Recognition of elongation factor Tu by an antibody Fv

This site on elongation factor Tu from Eubacteriales poses a problem of mixed chemistry. Its strands and adjoining loops expose aliphatic side chains among lysines, arginine and glutamates, so a binder must cover nonpolar surface while accommodating charges of both signs.

Target sequence: MSRKFEAKICWLSETQGGRKDIPLGDKYAPIIKLTKTQHKSNDFWSVFVFNKKKISRNETLSNIEYLSDNAPDNLSVGVEFVLYEGSKMVANGIVLREIMC

Starting Fv: VH: DVQLQESGPSLVKPSQTLSLTCSVTGDSIKGKLWSWIRKFPGNRLEYMGYVLKERYKFYNPSLKSRISITRDTSKNQYYLDLNSVTTEDTATYYCANGNLDYWGQGTLVTVSA VL: DIVLTQSPATLSVTPGNSVSLSCRASQSVDNDLHWYQQKSHESPRLLIKYASKLVSGIPSRFRGRGRGTRFRLSINSVETEDFGMYFCQQGFDELLTFGGGTKLEIK

This is the structural model for those sequences.
């Protein structure tokens, strides 16, 4: 079911191949992939990402939640990940904690 | 059940480094946030920071030049080092998990000549 | 920094009466506001998480409400074991902050 996580996300600049701007709003749904995956968890899937606060020029404190009940349930504290828009890498990050509601 | 226990000196001289250990039992410290908090005389609580991994840490900006939080997963312990202490660092120091739902019992550290 | 302002600073109450404690944030913390009790010579004890969620093992006479910048903790029919300090804490920011506390004391 709908699990939520807090993460620290570092956004690639446009010259690094990423986005021009950090996405705002509450409906941003990039593709996530874990950077250290076990054999059967190497999938790409969509998540909602909400950027709560800029920590620095290219970093945000963000909430991540699953789009559906059928998502691979592979997020946990300490997991490192990459965000994509299609095949375009836009960010990387780490899960800091699981949050409720 | 997770249990946390602070240990270290109760008295530190000004300009020295305050060093504390948090021993964690009932769970592994790997892959989780671990925090230090202090409570000053007069009941003011201050979040000091956390460690998640060696390269994933957060320090309260008011302490950033003086604080270091480290861990040793083989001992299931994490540590606080606070450099160049003054009497204003006299407080009860707590270790806690990332969500602050498990706390140690606290240890009073007095900074006095 | 997100500043949490608690009021009143001290609240005197006769056991059996009900009380309400206030916490106001300097900016929205959504529902990421938590309540703790701390008795003399003890560590803080989490009572309410995420504004309104009662922690397992905490008596149902404790109730939290609020969202955004204004939060309240209510205690119905205060018992003698409830006296002590109460703190709110926000988790919205990476720099966690606490309120200045409300002392609940016997009248």
């Amino acid at each position: 079911m709908s699990r939520k996580f807090e993460a620290k996300i570092c956004w690639l600049s446009e010259t690094q191949g990423g986005r021009k701007d950090i996405p705002l709003g509450d409906k941003y749904a990039p593709i996530i992939k874990l950077t250290k995956t076990q054999h059967k968890s190497n999938d790409f899937w969509s998540v909602f990402v909400f950027n709560k606060k800029k920590i620095s020029r290219n970093e945000t404190l963000s909430n991540i939640e699953y789009l559906s009940d059928n998502a691979p349930d592979n997020l946990s504290v300490g997991v490192e990940f990459v965000l994509y828009e299609g095949s375009k890498m836009v960010a990387n990050g780490i899960v800091l904690r699981e949050i409720m509601c | 059940d997770v249990q946390l226990q602070e240990s270290g000196p109760s008295l530190v001289k000004p300009s020295q480094t305050l060093s504390l250990t948090c021993s964690v039992t009932g769970d592994s410290i790997k892959g989780k946030l671990w925090s230090w908090i202090r409570k000053f005389p007069g009941n003011r609580l201050e979040y000091m920071g956390y460690v998640l991994k060696e390269r994933y840490k957060f320090y309260n900006p008011s302490l950033k030049s003086r604080i270091s939080i480290t861990r040793d997963t083989s001992k299931n312990q994490y540590y606080l080092d606070l450099n160049s202490v003054t009497t204003e660092d006299t407080a009860t120091y707590y270790c806690a998990n990332g969500n602050l739902d498990y706390w140690g019992q606290g240890t009073l550290v007095t900074v006095s000549a | 920094d997100i500043v949490l302002t608690q009021s009143p600073a001290t609240l005197s109450v006769t056991p059996g009466n009900s009380v309400s404690l206030s916490c106001r944030a300097s900016q929205s913390v959504d529902n990421d506001l938590h309540w703790y009790q701390q008795k003399s010579h003890e560590s803080p004890r989490l009572l309410i998480k995420y504004a309104s969620k009662l922690v397992s093992g905490i008596p149902s006479r404790f109730r939290g409400r609020g969202r955004g910048t204004r939060f309240r903790l209510s205690i119905n029919s205060v018992e003698t074991e409830d006296f002590g300090m109460y703190f709110c804490q926000q988790g919205f920011d990476e720099l966690l902050t606490f309120g200045g506390g409300t002392k609940l004391e016997i009248k």

All structures and binding outcomes here are computational estimates, and none has been measured. Binder residues are labelled HC (heavy chain) or LC (light chain), and unlabelled residues belong to the target. Numbering runs sequentially along each chain rather than following an antibody scheme. Each trial modifies the reference, the best design so far, which stays in place unless surpassed.

Trial 1. HC Tyr50Ala + LC Glu94Thr replaces a ring that grazes Lys8 and Leu96 and a carboxylate paired with Lys8. Following these substitutions, the complex shows severely impaired predicted binding. No reliable pose emerges, so loss of the salt bridge is only a possible cause.

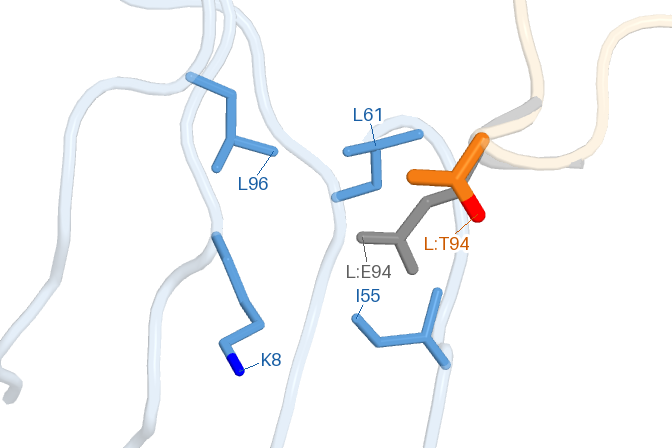
LC Glu94Thr near Lys8 and Leu96, with the old side chain gray, the new one orange and target residues blue. Here and below, any dashes link polar atoms that lie close in one sampled model; some don't hold up in repeat predictions, and the text doesn't count them.

Trial 2. HC Leu52Phe + LC Glu94Tyr puts rings in place of the leucine lying against Gly78, Ile94 and Leu96 and the partner of Lys8. The modelled interface is plausibly far less stable. Its geometry is uncertain, but crowding and lost charge pairing could both contribute.

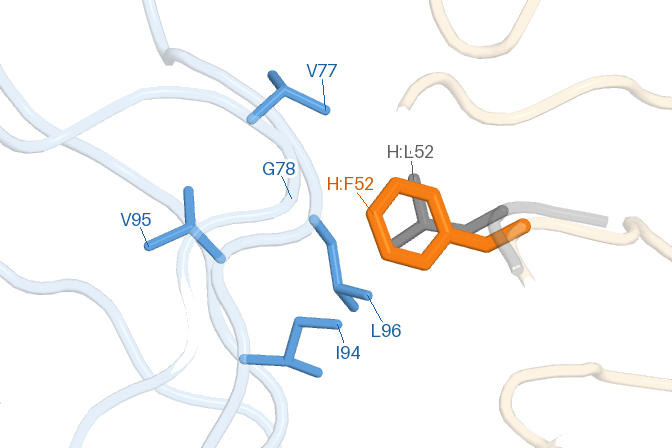
HC Leu52Phe beside Gly78, Ile94 and Leu96.

Trial 3. HC Leu52Lys + HC Asn99Asp changes the same leucine and an asparagine at the fringe of Arg97 and Glu98. In this binder, the pair sharply reduces predicted binding. The Fv cannot be placed confidently; burying a charge against nonpolar side chains may be costly.

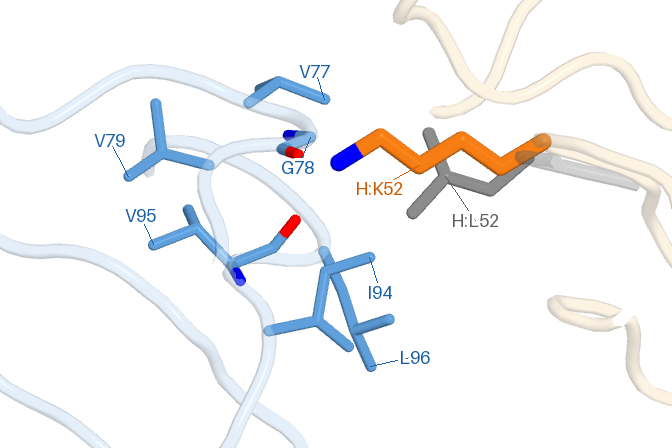
HC Leu52Lys, laid onto the reference pose, near Gly78, Ile94 and Leu96.

Trial 4. HC Lys30Ser + LC Phe92Ser replaces a lysine without steady contact and a phenylalanine that rests on Lys52 and hydrogen-bonds to it through the backbone. The complex then shows impaired computed binding. LC Ser92 only brushes Lys52 and Leu61, suggesting that serine is too small to cover this surface.

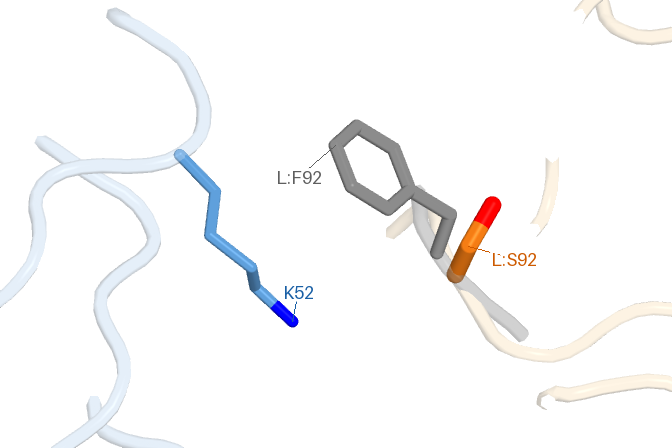
LC Phe92Ser beside Lys52.

Trial 5. HC Gly31Phe + LC Asp93Glu enlarges a glycine skimming Val77 and Gly78 and lengthens the acid paired with target Lys53. The predicted interface is much less stable. With no dependable pose, contacts cannot explain why.

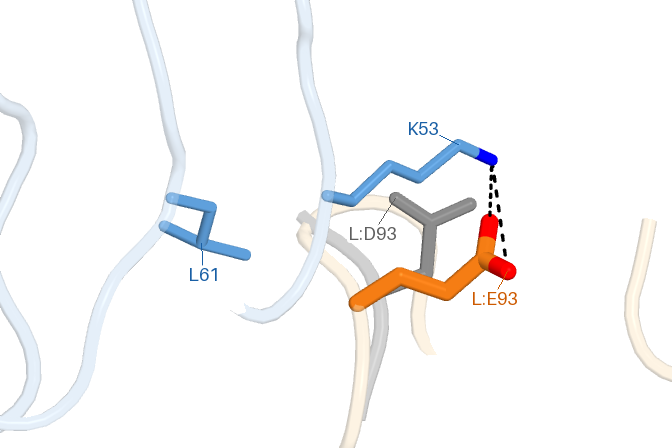
LC Asp93Glu near target Lys53 and Leu61.

Trial 6. HC Arg55Phe + HC Tyr56Met exchanges an arginine salt-bridged to Glu80 and a tyrosine covering Glu80 and Ile94. The combination reduces predicted binding. HC Met56 retains Ile94 and LC Glu94 gains Leu61, but neither new residue engages Glu80, which probably accounts for the decline.

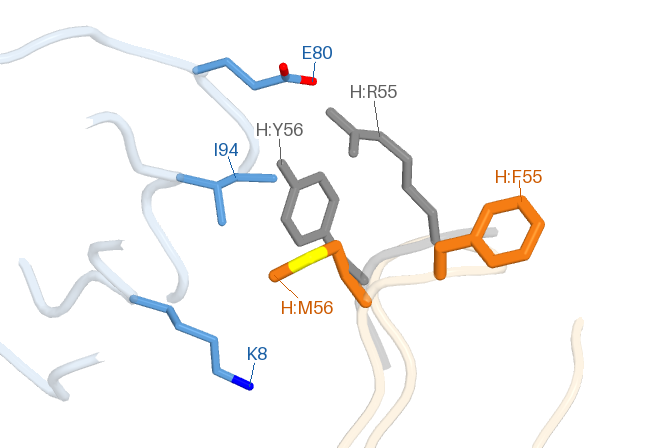
HC Arg55Phe + HC Tyr56Met near Glu80 and Ile94.

Trial 7. LC Lys49Asp + LC Gly91Asp replaces a framework lysine against Met100 and a glycine whose backbone hydrogen-bonds to Arg97. Following this change, modelled binding is impaired. Both aspartates make only marginal contact, and Arg97 loses its bonds to LC positions 32, 50 and 91. That loss apparently outweighs a new hydrogen bond from HC Asn99 to the Glu98 backbone.

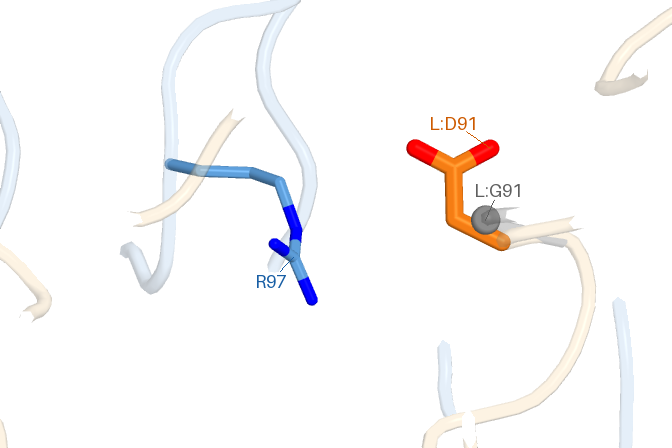
LC Gly91Asp beside Arg97.

Trial 8. HC Leu52Ile + HC Lys57Ser reshapes the leucine spanning Gly78, Ile94 and Leu96 and shortens a lysine scarcely touching Lys8. The computed interface is plausibly less stable. HC Ile52 keeps only Leu96, and HC Lys53 leaves Ile94. Branching nearer the backbone seems to fit this patch poorly despite similar hydrophobicity.

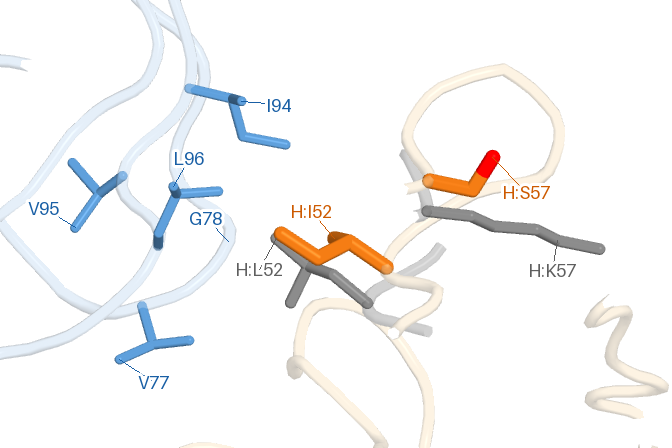
HC Leu52Ile + HC Lys57Ser with Gly78, Ile94 and Leu96.

Trial 9. HC Asn99Pro + LC Phe92Glu alters the asparagine bordering Arg97 and Glu98 and the ring on Lys52. Together they reduce expected binding. LC Glu92 keeps the Lys52 contacts and adds a salt bridge, but HC Pro99 has no steady partner and HC Leu52 loses Leu96. The new ion pair may not repay the lost nonpolar contact.

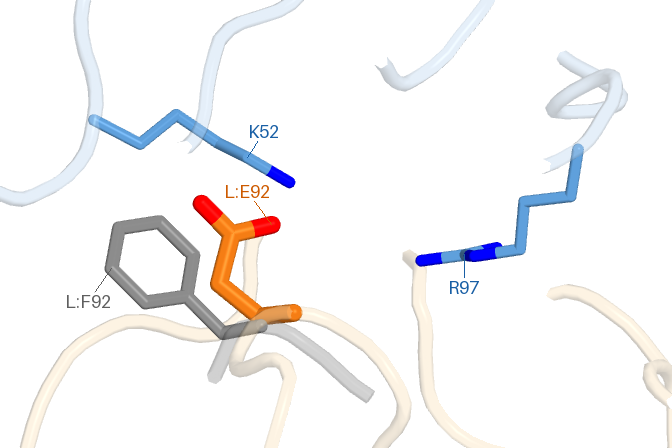
LC Phe92Glu near Lys52 and Arg97.

Trial 10. HC Tyr56Thr + LC Phe92Trp shrinks the residue over Glu80 and Ile94 and enlarges the ring on Lys52. Following these substitutions, the complex shows improved predicted binding and becomes the reference. HC Thr56 still touches Ile94, while LC Trp92 preserves the Lys52 contacts and reaches target Phe50. The broader ring is a likely contributor, although neither substitution is tested alone.

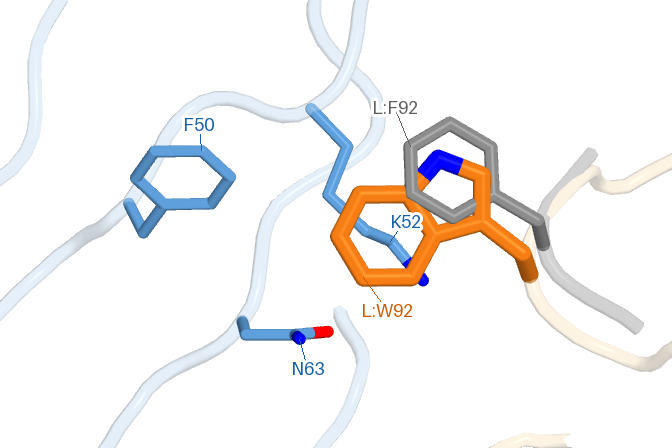
LC Phe92Trp with target Phe50, Lys52 and Asn63.

Trial 11. LC Asp30Trp + LC Trp92Lys replaces an aspartate grazing Lys4 and the indole on target Phe50 and Lys52. The interface is predicted to be far less stable. No trustworthy pose results, but trading the ring for a positive charge beside Lys52 is plausibly unfavorable.

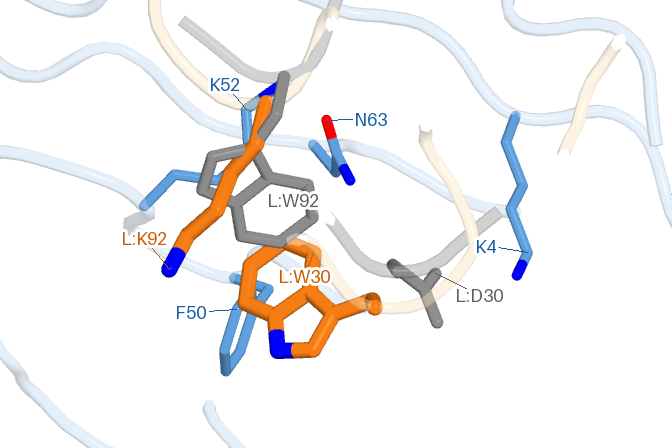
LC Asp30Trp + LC Trp92Lys near target Lys4, Phe50 and Lys52.

Trial 12. HC Lys53Thr + LC Lys49Ile removes one lysine that pairs with Glu80 while leaning on Ile94, and another that lies against Met100. In this binder, the change reduces computed binding. Neither replacement holds a contact. LC Tyr50 gains a bond to the Met100 backbone, but other contacts with Gly78, Met100 and Cys101 disappear. The reach of lysine may matter alongside its charge.

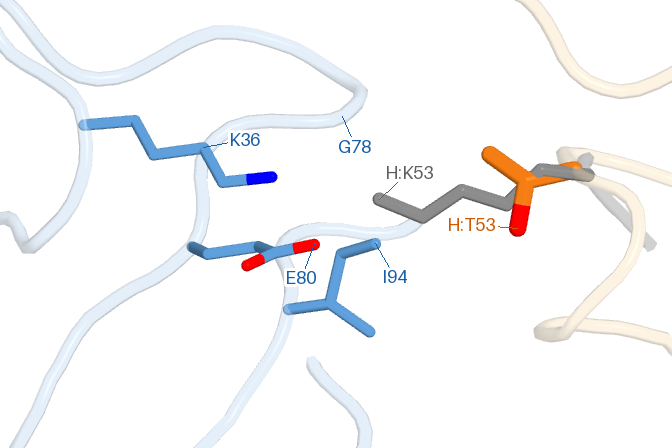
HC Lys53Thr near Gly78, Glu80 and Ile94.

Trial 13. LC Asn31Gln + LC Gly91Glu extends an amide hydrogen-bonded to the backbone of Met100 and Cys101 and replaces the glycine bonded to Arg97. Predicted binding is then greatly impaired. LC Glu91 forms a salt bridge with Arg97, but LC Gln31 disengages, LC Lys49 loses Met100, and LC Lys53 shifts from Met100 to Cys101. A looser hold on the target's terminal loop probably outweighs the added pairing.

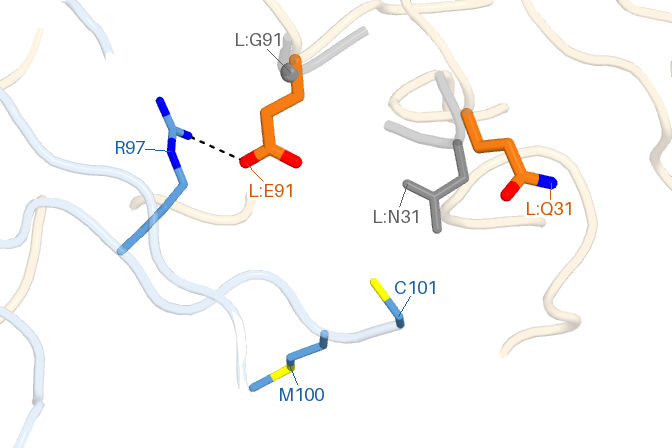
LC Asn31Gln + LC Gly91Glu with Arg97, Met100 and Cys101.

Trial 14. LC Asp30Tyr + LC Trp92Asp changes the aspartate near Lys4 and the indole covering target Phe50 and Lys52. The modelled interface is plausibly much less stable. LC Asp92 pairs with Lys52 but gives up the packing, LC Tyr30 merely brushes target Phe50, and LC Asp32 lies near the like-charged Glu6. A salt bridge seems a poor exchange for aromatic coverage.

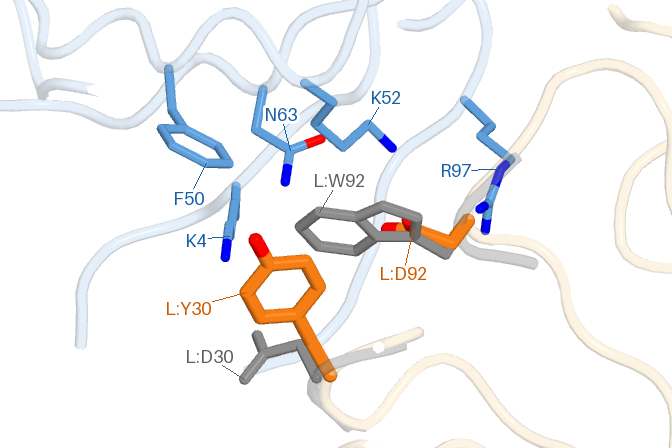
LC Asp30Tyr + LC Trp92Asp near target Lys4, Phe50 and Lys52.

Trial 15. LC Asp93Asn + LC Glu94Ile neutralizes the partners of target Lys53 and Lys8, with LC Glu94 also touching Leu61 beforehand. This strongly reduces predicted binding. The pose is unresolved, but neither new side chain can form a salt bridge, which suggests that at least one of these pairings is important.

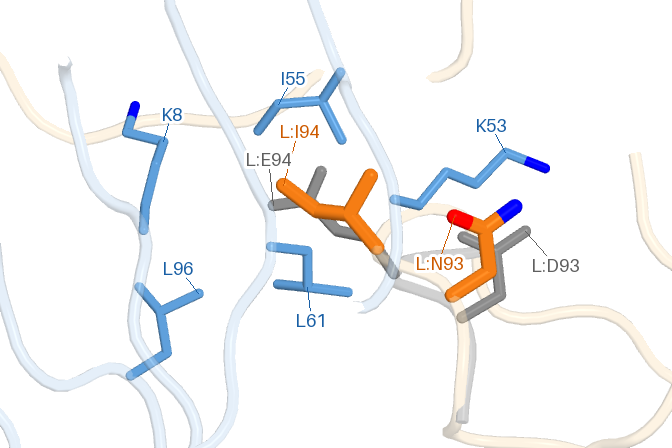
LC Asp93Asn + LC Glu94Ile near target Lys8, Lys53 and Leu61.

Trial 16. HC Lys53Arg + LC Trp92Asp replaces the lysine on Glu80 and Ile94 and the ring on target Phe50 and Lys52. Following both substitutions, computed binding is severely impaired. HC Arg53 keeps both partners but approaches the positive Lys36, and LC Asp92 again pairs with Lys52 without packing. Repulsion may compound the loss of the ring.

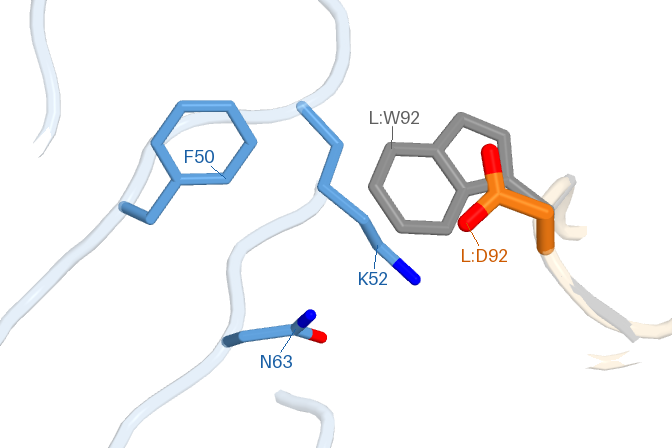
LC Trp92Asp with target Phe50, Lys52 and Asn63.

Trial 17. HC Leu52Thr + HC Asn99Ile changes the leucine, which in this reference rests on Gly78 and Ile94, and the asparagine skirting Arg97 and Glu98. The interface is expected to be far less stable. No convincing pose is found; threonine, branched like isoleucine but shorter, may cover the patch poorly.

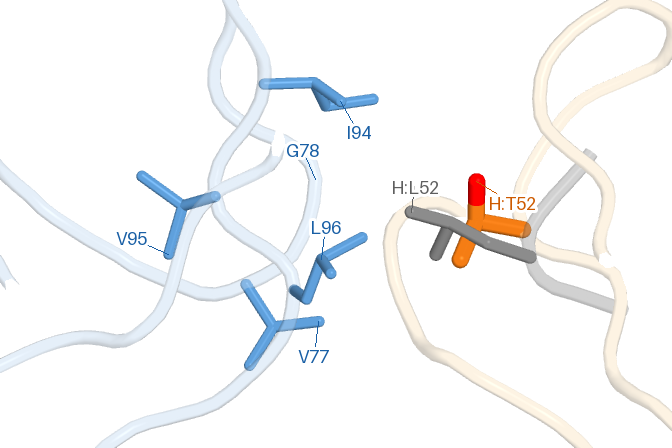
HC Leu52Thr beside Gly78, Ile94 and Leu96.

Trial 18. HC Gly31Asn + LC Tyr50Phe replaces the glycine near Val77 and Gly78 and a tyrosine that covers Ile99 and Met100 and hydrogen-bonds to Arg97. In this binder, the pair boosts predicted binding and is carried forward. LC Phe50 keeps the packing without the hydrogen bond, HC Asn31 remains peripheral, and LC Asp32 sits close to Glu6. These contacts do not explain the gain.

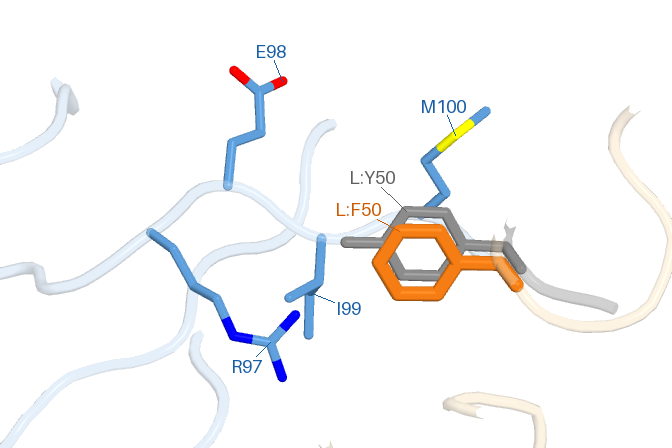
LC Tyr50Phe with Arg97, Ile99 and Met100.

The best design overall carries HC Gly31Asn + HC Tyr56Thr + LC Tyr50Phe + LC Phe92Trp. It is predicted to bind far better than the starting Fv, and its interface is modelled with moderate confidence.

Final Fv: VH: DVQLQESGPSLVKPSQTLSLTCSVTGDSIKNKLWSWIRKFPGNRLEYMGYVLKERTKFYNPSLKSRISITRDTSKNQYYLDLNSVTTEDTATYYCANGNLDYWGQGTLVTVSA VL: DIVLTQSPATLSVTPGNSVSLSCRASQSVDNDLHWYQQKSHESPRLLIKFASKLVSGIPSRFRGRGRGTRFRLSINSVETEDFGMYFCQQGWDELLTFGGGTKLEIK

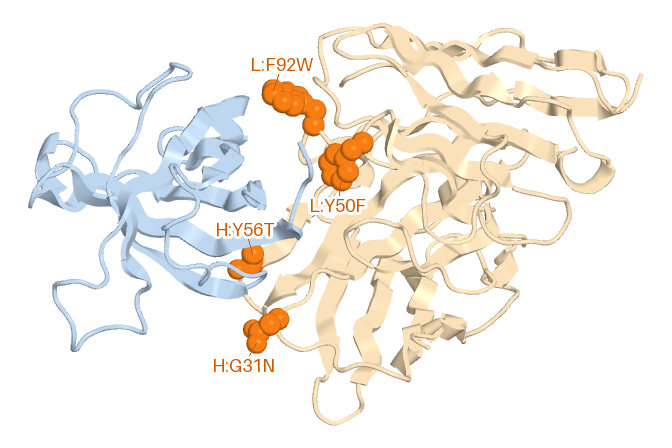
The final complex, with the target pale blue, the binder pale orange and side chains that differ from the start as orange spheres.

Because every trial pairs two substitutions, preferences at single positions remain inferences. On the nonpolar surfaces, the predictions favor leucine at HC 52 over Gly78, Ile94 and Leu96, flanked by HC Leu33 and HC Thr56. They also favor a large aromatic side chain at LC 92 across target Phe50 and Lys52, and a ring at LC 50, which needs no hydroxyl, on Ile99 and Met100. The long side chains of LC Lys49 and LC Lys53 add to the cover of Met100.

Around these patches, the favored designs keep complementary charges: HC Lys53 for Glu80, LC Asp32 for Arg97, LC Asp93 for target Lys53 and LC Glu94 for Lys8. They retain hydrogen bonds from LC Asn31 to the terminal loop and from the LC Gly91 backbone to Arg97. The predictions argue against reshaping HC Leu52, neutralizing LC Glu94, or placing acids at LC 91 and LC 92, where even designs that gain a salt bridge fare worse.